# Antibody edits against an Immunity protein 30 domain-containing protein from Eubacteriales

Target (residues unprefixed): MKENVMRLVVLGKIPNDNDMSDELFNQYDELIQMDEPLTFEEAELLITLFSDDCDDLNWGLLHTIESVGCNNIERYRKLISKCNNPEFRETLEIRLNNTLEKNK

Starting Fv (H: heavy, L: light, each numbered sequentially): VH: EVQLVESGGGLVQPGGSLRLSCAASGFTLSNYDMHWVRQAPGKGLEWVASIYFPMDSTSYADSVKGRFTISADTSKNTAYLQMNSLRAEDTAVYYCARVGGGSEGVSPSGNFLAYWGQGTLVTVSS VL: DIQMTQSPSSLSASVGDRVTITCRASQSTHRALAWYQQKPGKAPKLLIYSADKLPSGVPSRFSGSRSGTDFTLTISSLQPEDFATYYCQQRSPDTGWTFGQGTKVEIK

Co-folded model of the target and the binder:
């Protein structure tokens, strides 16, 4: 389990923009950036942490979730269906479908 | 030092094809989303295409769908834009661009284009 | 689709002037808006990210602000190197990248 993943789980769901200090924003931003791909177990811990409205950090988190890859398509679909933000859940699904069409 | 270098631009007739390259150095290409943005002479910026790793998910502006293909060769740390069925309105400087990372003191991954190449000119003219 | 409307499309100013450029998004992006500076013959440069944050190396005379869907870039005291075209930009989950049409800042 990556240290950044454990620290993000402790911090919890990313706050809304209006409730977030610059310091907390930078802390989330730094932790979300990871050098190695997530495991599925790690991604399952993070998939529920999307903000209701902080799109900057949400995009970072989406990219990090996608690092897990979709070699197991059924497991990946199950993972992204658990996303707590409806807009970003739809985006994950669209981006998966784009991948599948490219590889068909 | 992060660097992006575009190449492959030139003069081409309408209906022709070109392949642009974006050679990346100072970072591993597949750790970041990569984008092509173009600028017609005297005009503003227009997003063209994106590739998202590791799944190689791609998306395209409506103006280029079906004609342009973005790809990457991670062993060469290089992204590509294959442009087919070129039209006069495709005349532009083409930039490749990379998002920033939190540790780089710029922006969250995936949102803002922190690094740009110098651009390569594509001219589509009879 | 999200649309970005910049104003003004151009302005003339003198060194030392306070310059304000606005960008209105057709939908809320919360903080997901950037400003880019572009000089003739050069690639754009990221100037402001997340509506009001400065990348390392950007001079403190540049600032950004947000009020709802209205975003403002301010140059507190215009310098000779600030004569350029400025673009706002946003990204949404579904539509990719959208740029404003640009604001050219010219010497008076």
């Amino acid at each position: 389990m990556k240290e950044n993943v454990m620290r993000l789980v402790v911090l919890g769901k990313i706050p809304n923009d209006n409730d977030m200090s610059d310091e907390l924003f930078n802390q989330y931003d730094e932790l979300i950036q990871m050098d190695e791909p997530l495991t599925f177990e790690e991604a399952e811990l993070l998939i529920t942490l999307f903000s209701d409205d902080c799109d900057d950090l949400n995009w970072g988190l989406l990219h990090t979730i996608e690092s897990v890859g979709c070699n197991n398509i059924e497991r990946y679909r199950k993972l992204i269906s658990k996303c707590n933000n409806p807009e970003f859940r739809e985006t994950l699904e669209i981006r998966l479908n784009n991948t599948l069409e490219k590889n068909k | 030092e992060v660097q992006l270098v575009e190449s492959g631009g030139g003069l081409v007739q309408p209906g022709g094809s070109l392949r642009l390259s974006c050679a990346a150095s100072g970072f591993t290409l597949s750790n970041y989303d990569m984008h092509w943005v173009r600028q017609a002479p005297g005009k503003g910026l227009e997003w063209v295409a994106s590739i998202y790793f590791p799944m190689d998910s791609t998306s395209y502006a409506d103006s280029v769908k079906g004609r342009f293909t973005i790809s990457a060769d991670t062993s060469k740390n290089t992204a590509y834009l294959q442009m087919n069925s070129l039209r006069a309105e495709d005349t532009a400087v083409y930039y490749c661009a990379r998002v920033g990372g939190g540790s780089e003191g710029v922006s969250p991954s995936g949102n803002f284009l922190a690094y740009w190449g110098q651009g390569t000119l594509v001219t589509v003219s009879s | 689709d999200i649309q970005m409307t910049q104003s003004p499309s151009s302005l003339s100013a003198s060194v030392g002037d306070r310059v304000t450029i606005t960008c209105r998004a057709s939908q809320s992006t919360h903080r997901a808006l950037a400003w880019y500076q572009q000089k003739p013959g050069k690639a754009p440069k990221l100037l402001i990210y997340s509506a009001d944050k400065l990348p390392s190396g950007v001079p403190s005379r540049f600032s950004g602000s947000r009020s709802g869907t209205d975003f403002t870039l301010t140059i507190s005291s215009l310098q000779p190197e600030d004569f350029a075209t400025y673009y706002c930009q946003q990204r949404s989950p579904d539509t990719g990248w959208t740029f404003g049409q640009g604001t050219k800042v010219e010497i008076k």

All structures and binding effects here are computed, and nothing has been measured.

## Step 1: H:F53→L, H:S57→P, H:S109→P, L:R91→Y

Q: How do these edits across CDR-H2, H3 and L3 compare with the starting design, the first parent?

A: Predicted affinity falls. The parent's H:S57 hydrogen-bonds to the R95 backbone and to T99, while L:R91 rests against W59. Proline lacks serine's hydrogen-bond donors, which may matter, but the variant has no reliable pose to inspect.

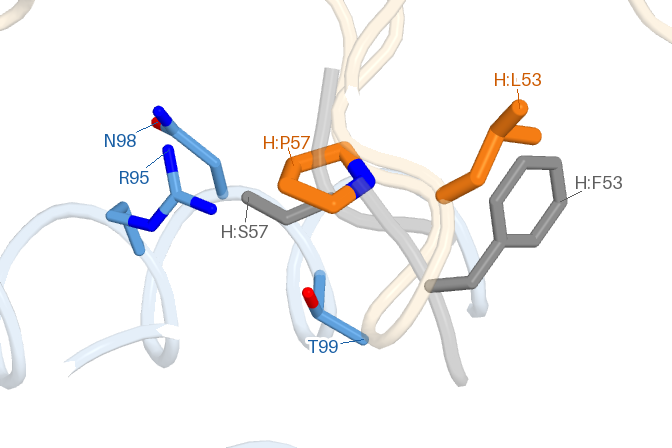
H:S57→P and H:F53→L near R95, N98 and T99, with old side chains gray, new ones orange and target residues blue. Here and below, any dashes link polar atoms that lie close in one sampled model; the discussion ignores those that don't recur across predictions.

## Step 2: H:S59→A, H:G110→D

Q: What follows from trimming a CDR-H2 serine and charging CDR-H3?

A: Predicted affinity falls, with an uncertain pose. H:S59 only grazes N98 in the parent and H:G110 has no stable contact, so the contacts leave this unexplained.

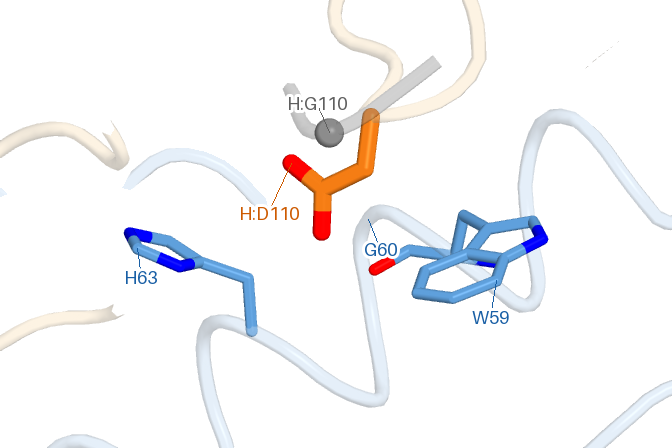
H:G110→D near W59, G60 and H63, overlaid on the parent's pose.

## Step 3: H:M55→I, L:H30→R

Q: What do a branched CDR-H2 residue and a CDR-L1 arginine do?

A: Predicted affinity rises, making this the parent. H:I55 keeps methionine's contacts with E66 and C70 and its backbone bond to T99, trading packing on Y76 and T99 for G69 and R95. L:R30 still touches D53 and adds a salt bridge to D55, suiting this acidic patch. Either edit could outweigh H:D56 losing contact with K102.

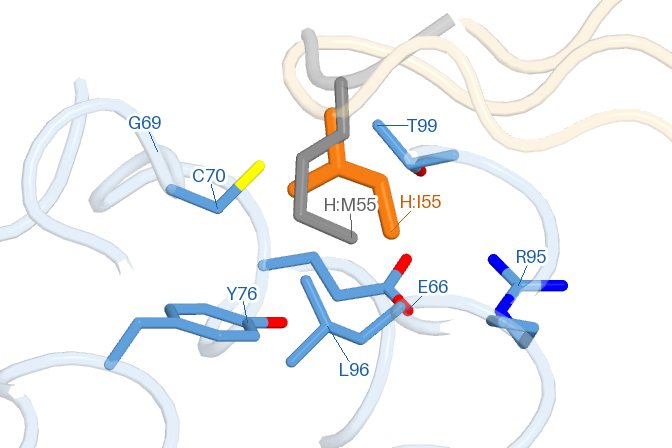
H:M55→I among E66, G69, C70, Y76, R95 and T99.

## Step 4: H:D33→E, L:R31→K, L:P55→L

Q: How do two charge-preserving CDR swaps and a CDR-L2 leucine fare?

A: Predicted affinity rises sharply, and this becomes the parent. H:E33 retains the hydrogen bond to H63, packs against it and forms a salt bridge with R95, plausibly through its extra reach. H:Y52 shifts from R95 to H63 and E66. L:K31 pairs with D53 in place of arginine's D17 and D22, while L:55 stays out of contact. No edit's share is isolated.

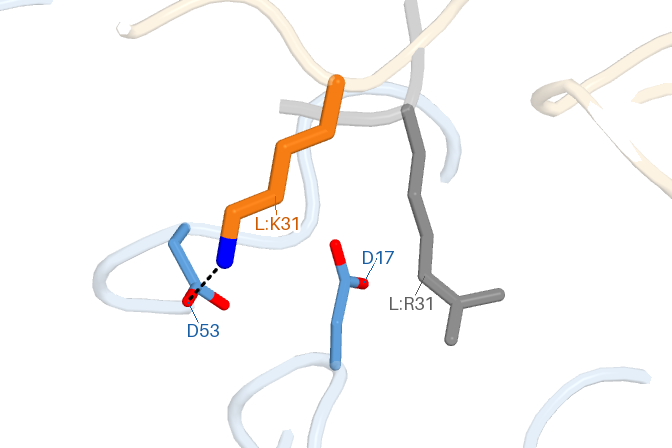
L:R31→K beside D17 and D53, with the old binder overlaid on the new pose.

## Step 5: L:A32→Y, L:S92→K

Q: What happens when two small residues in CDR-L1 and L3 grow?

A: Predicted affinity falls. L:Y32 hydrogen-bonds to D55, which alanine only brushes, but L:K92 finds no partner where serine grazes W59. H:T58 also leaves K102 and L:Y49 leaves F25, so the bulk may disturb the wider fit.

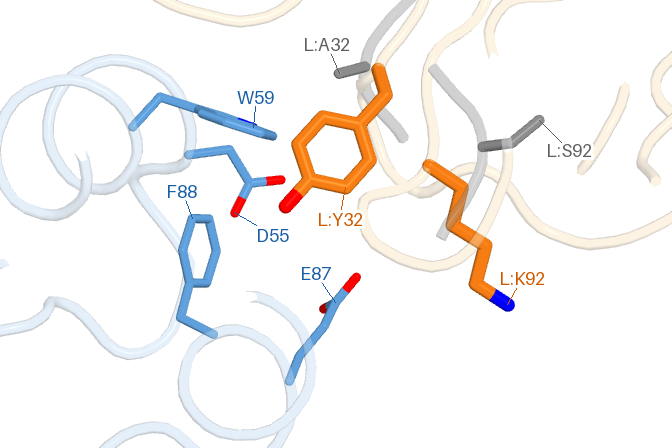
L:A32→Y and L:S92→K near D55, W59, E87 and F88, with the old binder overlaid on the new pose.

## Step 6: H:S57→N, H:S107→H, L:K31→N, L:K53→H

Q: What comes of replacing two heavy-chain serines and two light-chain lysines?

A: The set lowers predicted affinity. Salt bridges from L:K31 to D53 and L:K53 to D22 vanish, and a hydrogen bond from L:N31 to D17 may be poor compensation. H:N57 touches R95 without serine's bond to its backbone, and H:107 remains marginal.

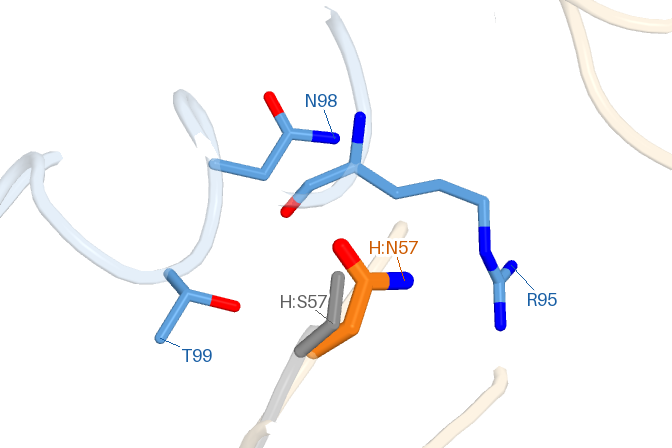
H:S57→N beside R95, N98 and T99.

## Step 7: H:E33→S, H:G102→R, H:S107→T, H:P108→T

Q: How does shortening a CDR-H1 residue while remodelling CDR-H3 turn out?

A: Predicted affinity falls steeply. H:S33 loses glutamate's hold on H63 and R95, and H:Y52 loses its bond to H63, together a likely cause. H:R102 and H:T108 gain packing on Q33, and H:T107 on F25 and D29, without making up the difference.

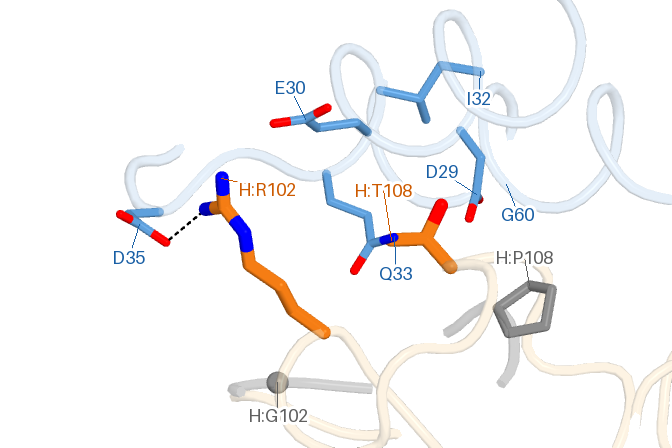
H:P108→T and H:G102→R near D29, E30 and Q33, with the old binder overlaid on the new pose.

## Step 8: H:N31→D, H:S109→G

Q: What do a CDR-H1 acid and a CDR-H3 glycine change?

A: Predicted affinity holds about level, and the parent stays. H:31 loses a faint touch on D35, and H:109 swaps packing on Q33 for several glancing contacts. Neither original side chain appears essential.

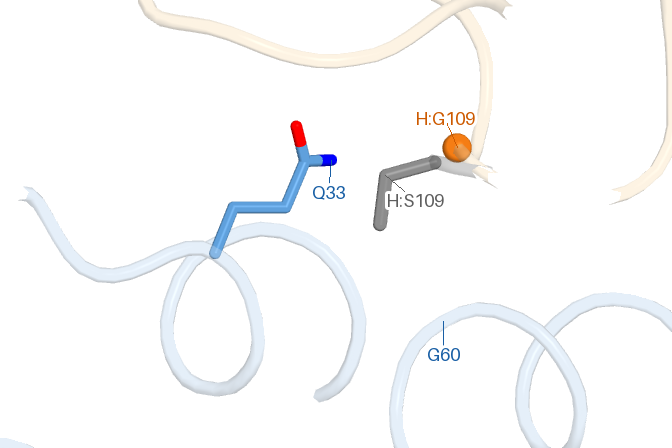
H:S109→G near Q33 and G60.

## Step 9: H:G101→T, H:G102→R, L:S50→N, L:K53→N

Q: What results from filling out two CDR-H3 glycines and adding CDR-L2 asparagines?

A: There is a large fall in predicted affinity. H:R102 trades a backbone bond to Q33 for a D29 salt bridge and an N26 hydrogen bond. L:N50 keeps the bond to D56 and H:T101 still skims Q33, but L:N53 abandons D22 and F25. That loss, or reduced loop flexibility, may be responsible.

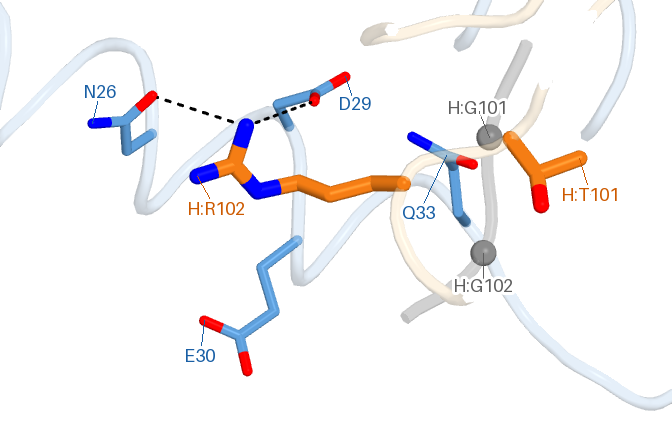
H:G102→R and H:G101→T near N26, D29, E30 and Q33.

## Step 10: H:G102→Y, H:P108→N, L:R30→N, L:K31→N

Q: What if CDR-L1 loses two charges while CDR-H3 changes?

A: Predicted affinity falls. Salt bridges to D53, D55 and E87 disappear, although L:N30 hydrogen-bonds to D55 and the D53 backbone. H:N108 packs against Q33, while H:Y102 loses glycine's bond to it. The acidic patch probably prefers cations to neutral amides.

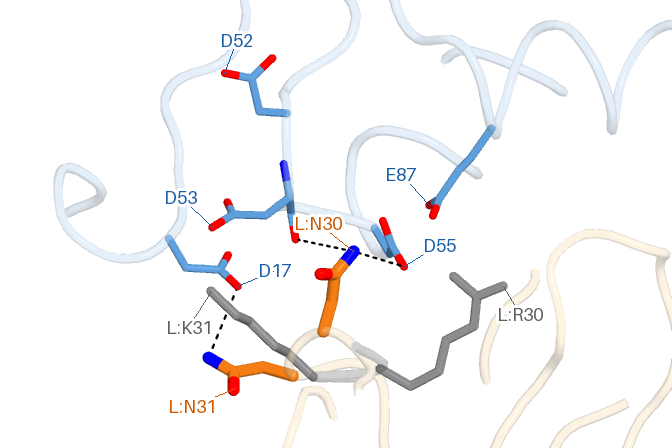
L:R30→N and L:K31→N near D17, D53, D55 and E87.

## Step 11: H:I55→L, H:S57→K, H:G101→T, L:Y49→N

Q: How do these CDR-H2, CDR-H3 and light framework edits combine?

A: Predicted affinity falls a long way, and the pose changes. H:L55 leaves the site around E66 and C70 for E87, and H:K57 pairs with D55 instead of bonding to R95. H:T101 is out of contact and L:N49 has left F25. With the binder repositioned, no single edit can be blamed.

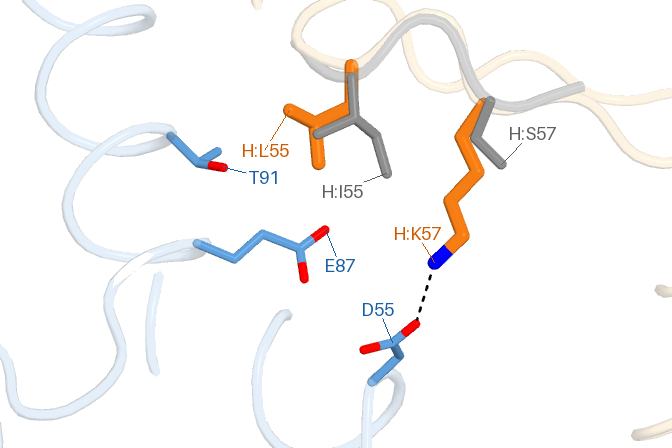
H:I55→L and H:S57→K near D55, E87 and T91, with the old binder overlaid on the new pose.

## Step 12: H:S57→R, H:S109→F

Q: What happens when serines in CDR-H2 and H3 become bulky?

A: Predicted affinity falls heavily, and no trustworthy pose emerges. The serines sit against R95 and Q33 in the parent, so crowding is possible but unconfirmed.

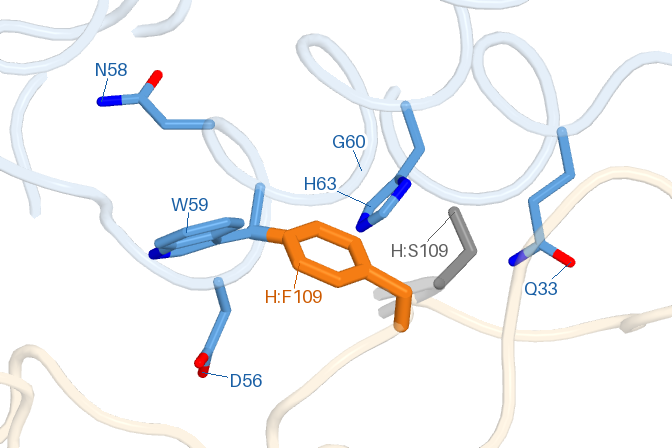
H:S109→F near Q33, D56, W59, G60 and H63.

## Step 13: H:S59→G, H:S109→P, H:G110→S, H:N111→D

Q: How does rewriting three consecutive CDR-H3 residues, with a CDR-H2 glycine, fare?

A: Predicted affinity falls. H:P109 moves from Q33 to F25 and D56, H:S110 gains hydrogen bonds to W59, G60 and H63, and H:59 loses its slight N98 contact. H:D111 stays against W59 but puts negative charge near D56, and repulsion may outweigh the gains.

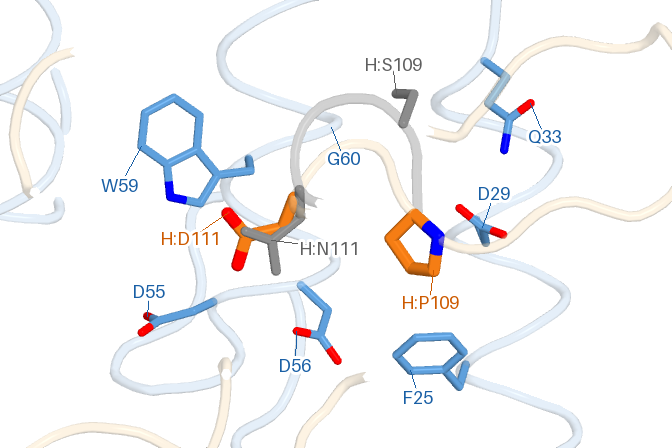
H:S109→P and H:N111→D near F25, Q33, D56 and W59.

## Step 14: H:G110→N, L:Y49→W, L:S50→F, L:T95→D

Q: What do larger aromatics around CDR-L2 do alongside CDR-H3 and L3 edits?

A: The result is a fall in predicted affinity. L:W49 and L:F50 pack against F25 and D56, H:N110 meets H63, and L:D95 gains an R95 salt bridge. L:S50's bond to D56 goes, but H:S109 supplies another, so the contacts offer no clear explanation.

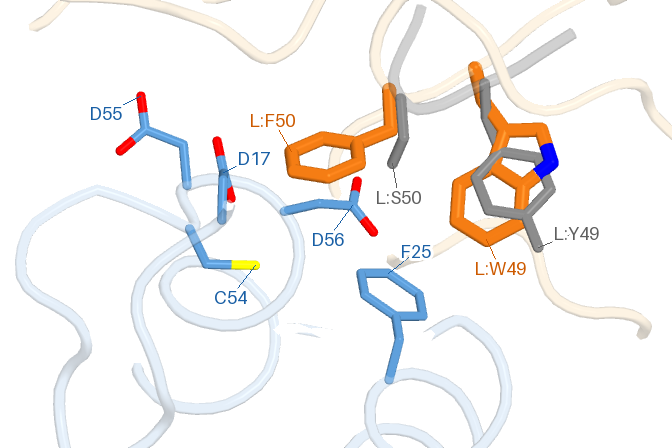
L:S50→F and L:Y49→W near F25, C54 and D56.

## Step 15: H:P54→H, L:R30→Q

Q: What follows from a CDR-H2 histidine and a CDR-L1 glutamine?

A: Predicted affinity falls. H:54 touches S67 either way, whereas L:Q30 exchanges the D55 and E87 salt bridges for packing on F88, and L:P93 loses its backbone bond to T91. As in step 10, the missing charge is a likely contributor.

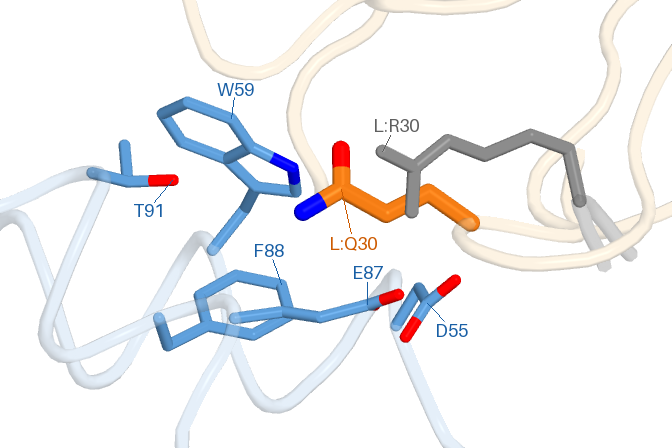
L:R30→Q near D55, E87, F88 and T91.

## Step 16: H:Y52→S, H:D56→Y, H:S109→G, H:G110→I

Q: What happens when CDR-H2's tyrosine is relocated and CDR-H3 altered?

A: Predicted affinity falls markedly. H:S52 bonds to R95 but gives up H63 and E66, and H:Y56 loses aspartate's K102 salt bridge. H:I110 packs against W59 and H63, while H:E33 loses H63, suggesting a disrupted network there. H:G109, tolerated in step 8, makes no stable contact.

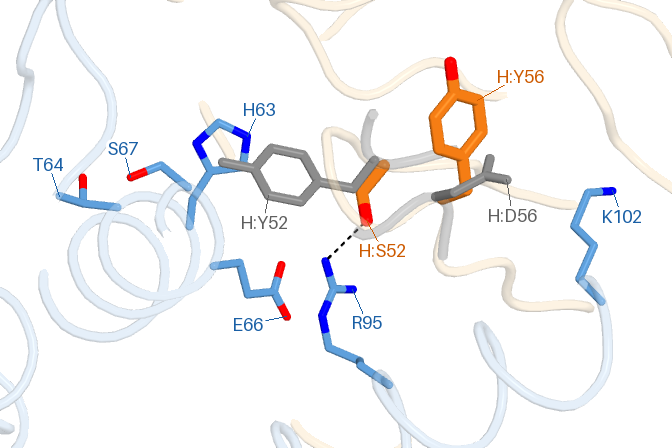
H:Y52→S and H:D56→Y near H63, E66, R95 and K102.

## Step 17: H:P108→K, H:F112→H, L:Y49→P, L:D94→Y

Q: How do these CDR-H3, light framework and CDR-L3 edits compare with the parent?

A: Predicted affinity rises, and all four are kept. Where proline only brushes D29, H:K108 bonds to it through the backbone and packs against Q33. H:S107 gains bonds to D29 and D56, H:H112 stays on D56, and L:Y94 reaches I94, which aspartate does not. Together these apparently outweigh L:P49 leaving F25 and the lost bonds from H:T58 to N98, H:G102 to Q33 and L:S50 to D56.

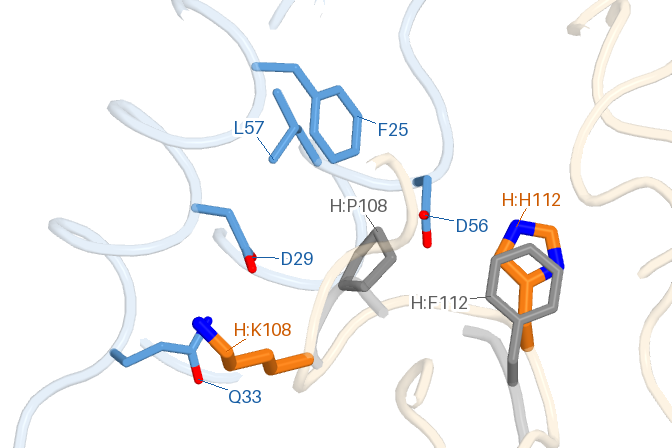
H:P108→K and H:F112→H near F25, D29, Q33 and D56.

## The final design

The best design combines steps 3, 4 and 17, with a confidently modelled interface and predicted affinity far above the start.

Final sequence: VH: EVQLVESGGGLVQPGGSLRLSCAASGFTLSNYEMHWVRQAPGKGLEWVASIYFPIDSTSYADSVKGRFTISADTSKNTAYLQMNSLRAEDTAVYYCARVGGGSEGVSKSGNHLAYWGQGTLVTVSS VL: DIQMTQSPSSLSASVGDRVTITCRASQSTRKALAWYQQKPGKAPKLLIPSADKLLSGVPSRFSGSRSGTDFTLTISSLQPEDFATYYCQQRSPYTGWTFGQGTKVEIK

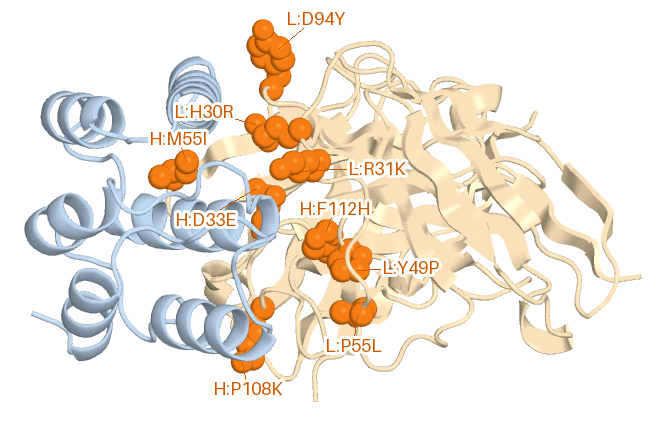
The final complex, with the target pale blue, the binder pale orange and side chains that differ from the start as orange spheres.

## What this target wants

Because edits come in groups, each preference is an inference. Around H63, E66 and R95, the predictions favor a long acid at H:33, tyrosine at H:52 and a small hydrogen-bonding residue at H:57. Isoleucine at H:55 suits the G69 and C70 surface, and an acid at H:56 complements K102.

The acidic patch of D53, D55 and E87 favors positive side chains at L:30 and L:31. CDR-H3 meets D29, Q33, D56 and W59 largely through hydrogen bonds, many from its backbone, with serine at H:107, lysine at H:108 and neutral asparagine at H:111. An aromatic at L:94 can cover I94.

The predictions argue against neutralizing CDR-L1, shrinking H:33 or H:52, placing an acid at H:111 beside D56, and enlarging H:57 or the glycines at H:101, H:102 and H:110. Extra contacts alone do not ensure higher predicted affinity.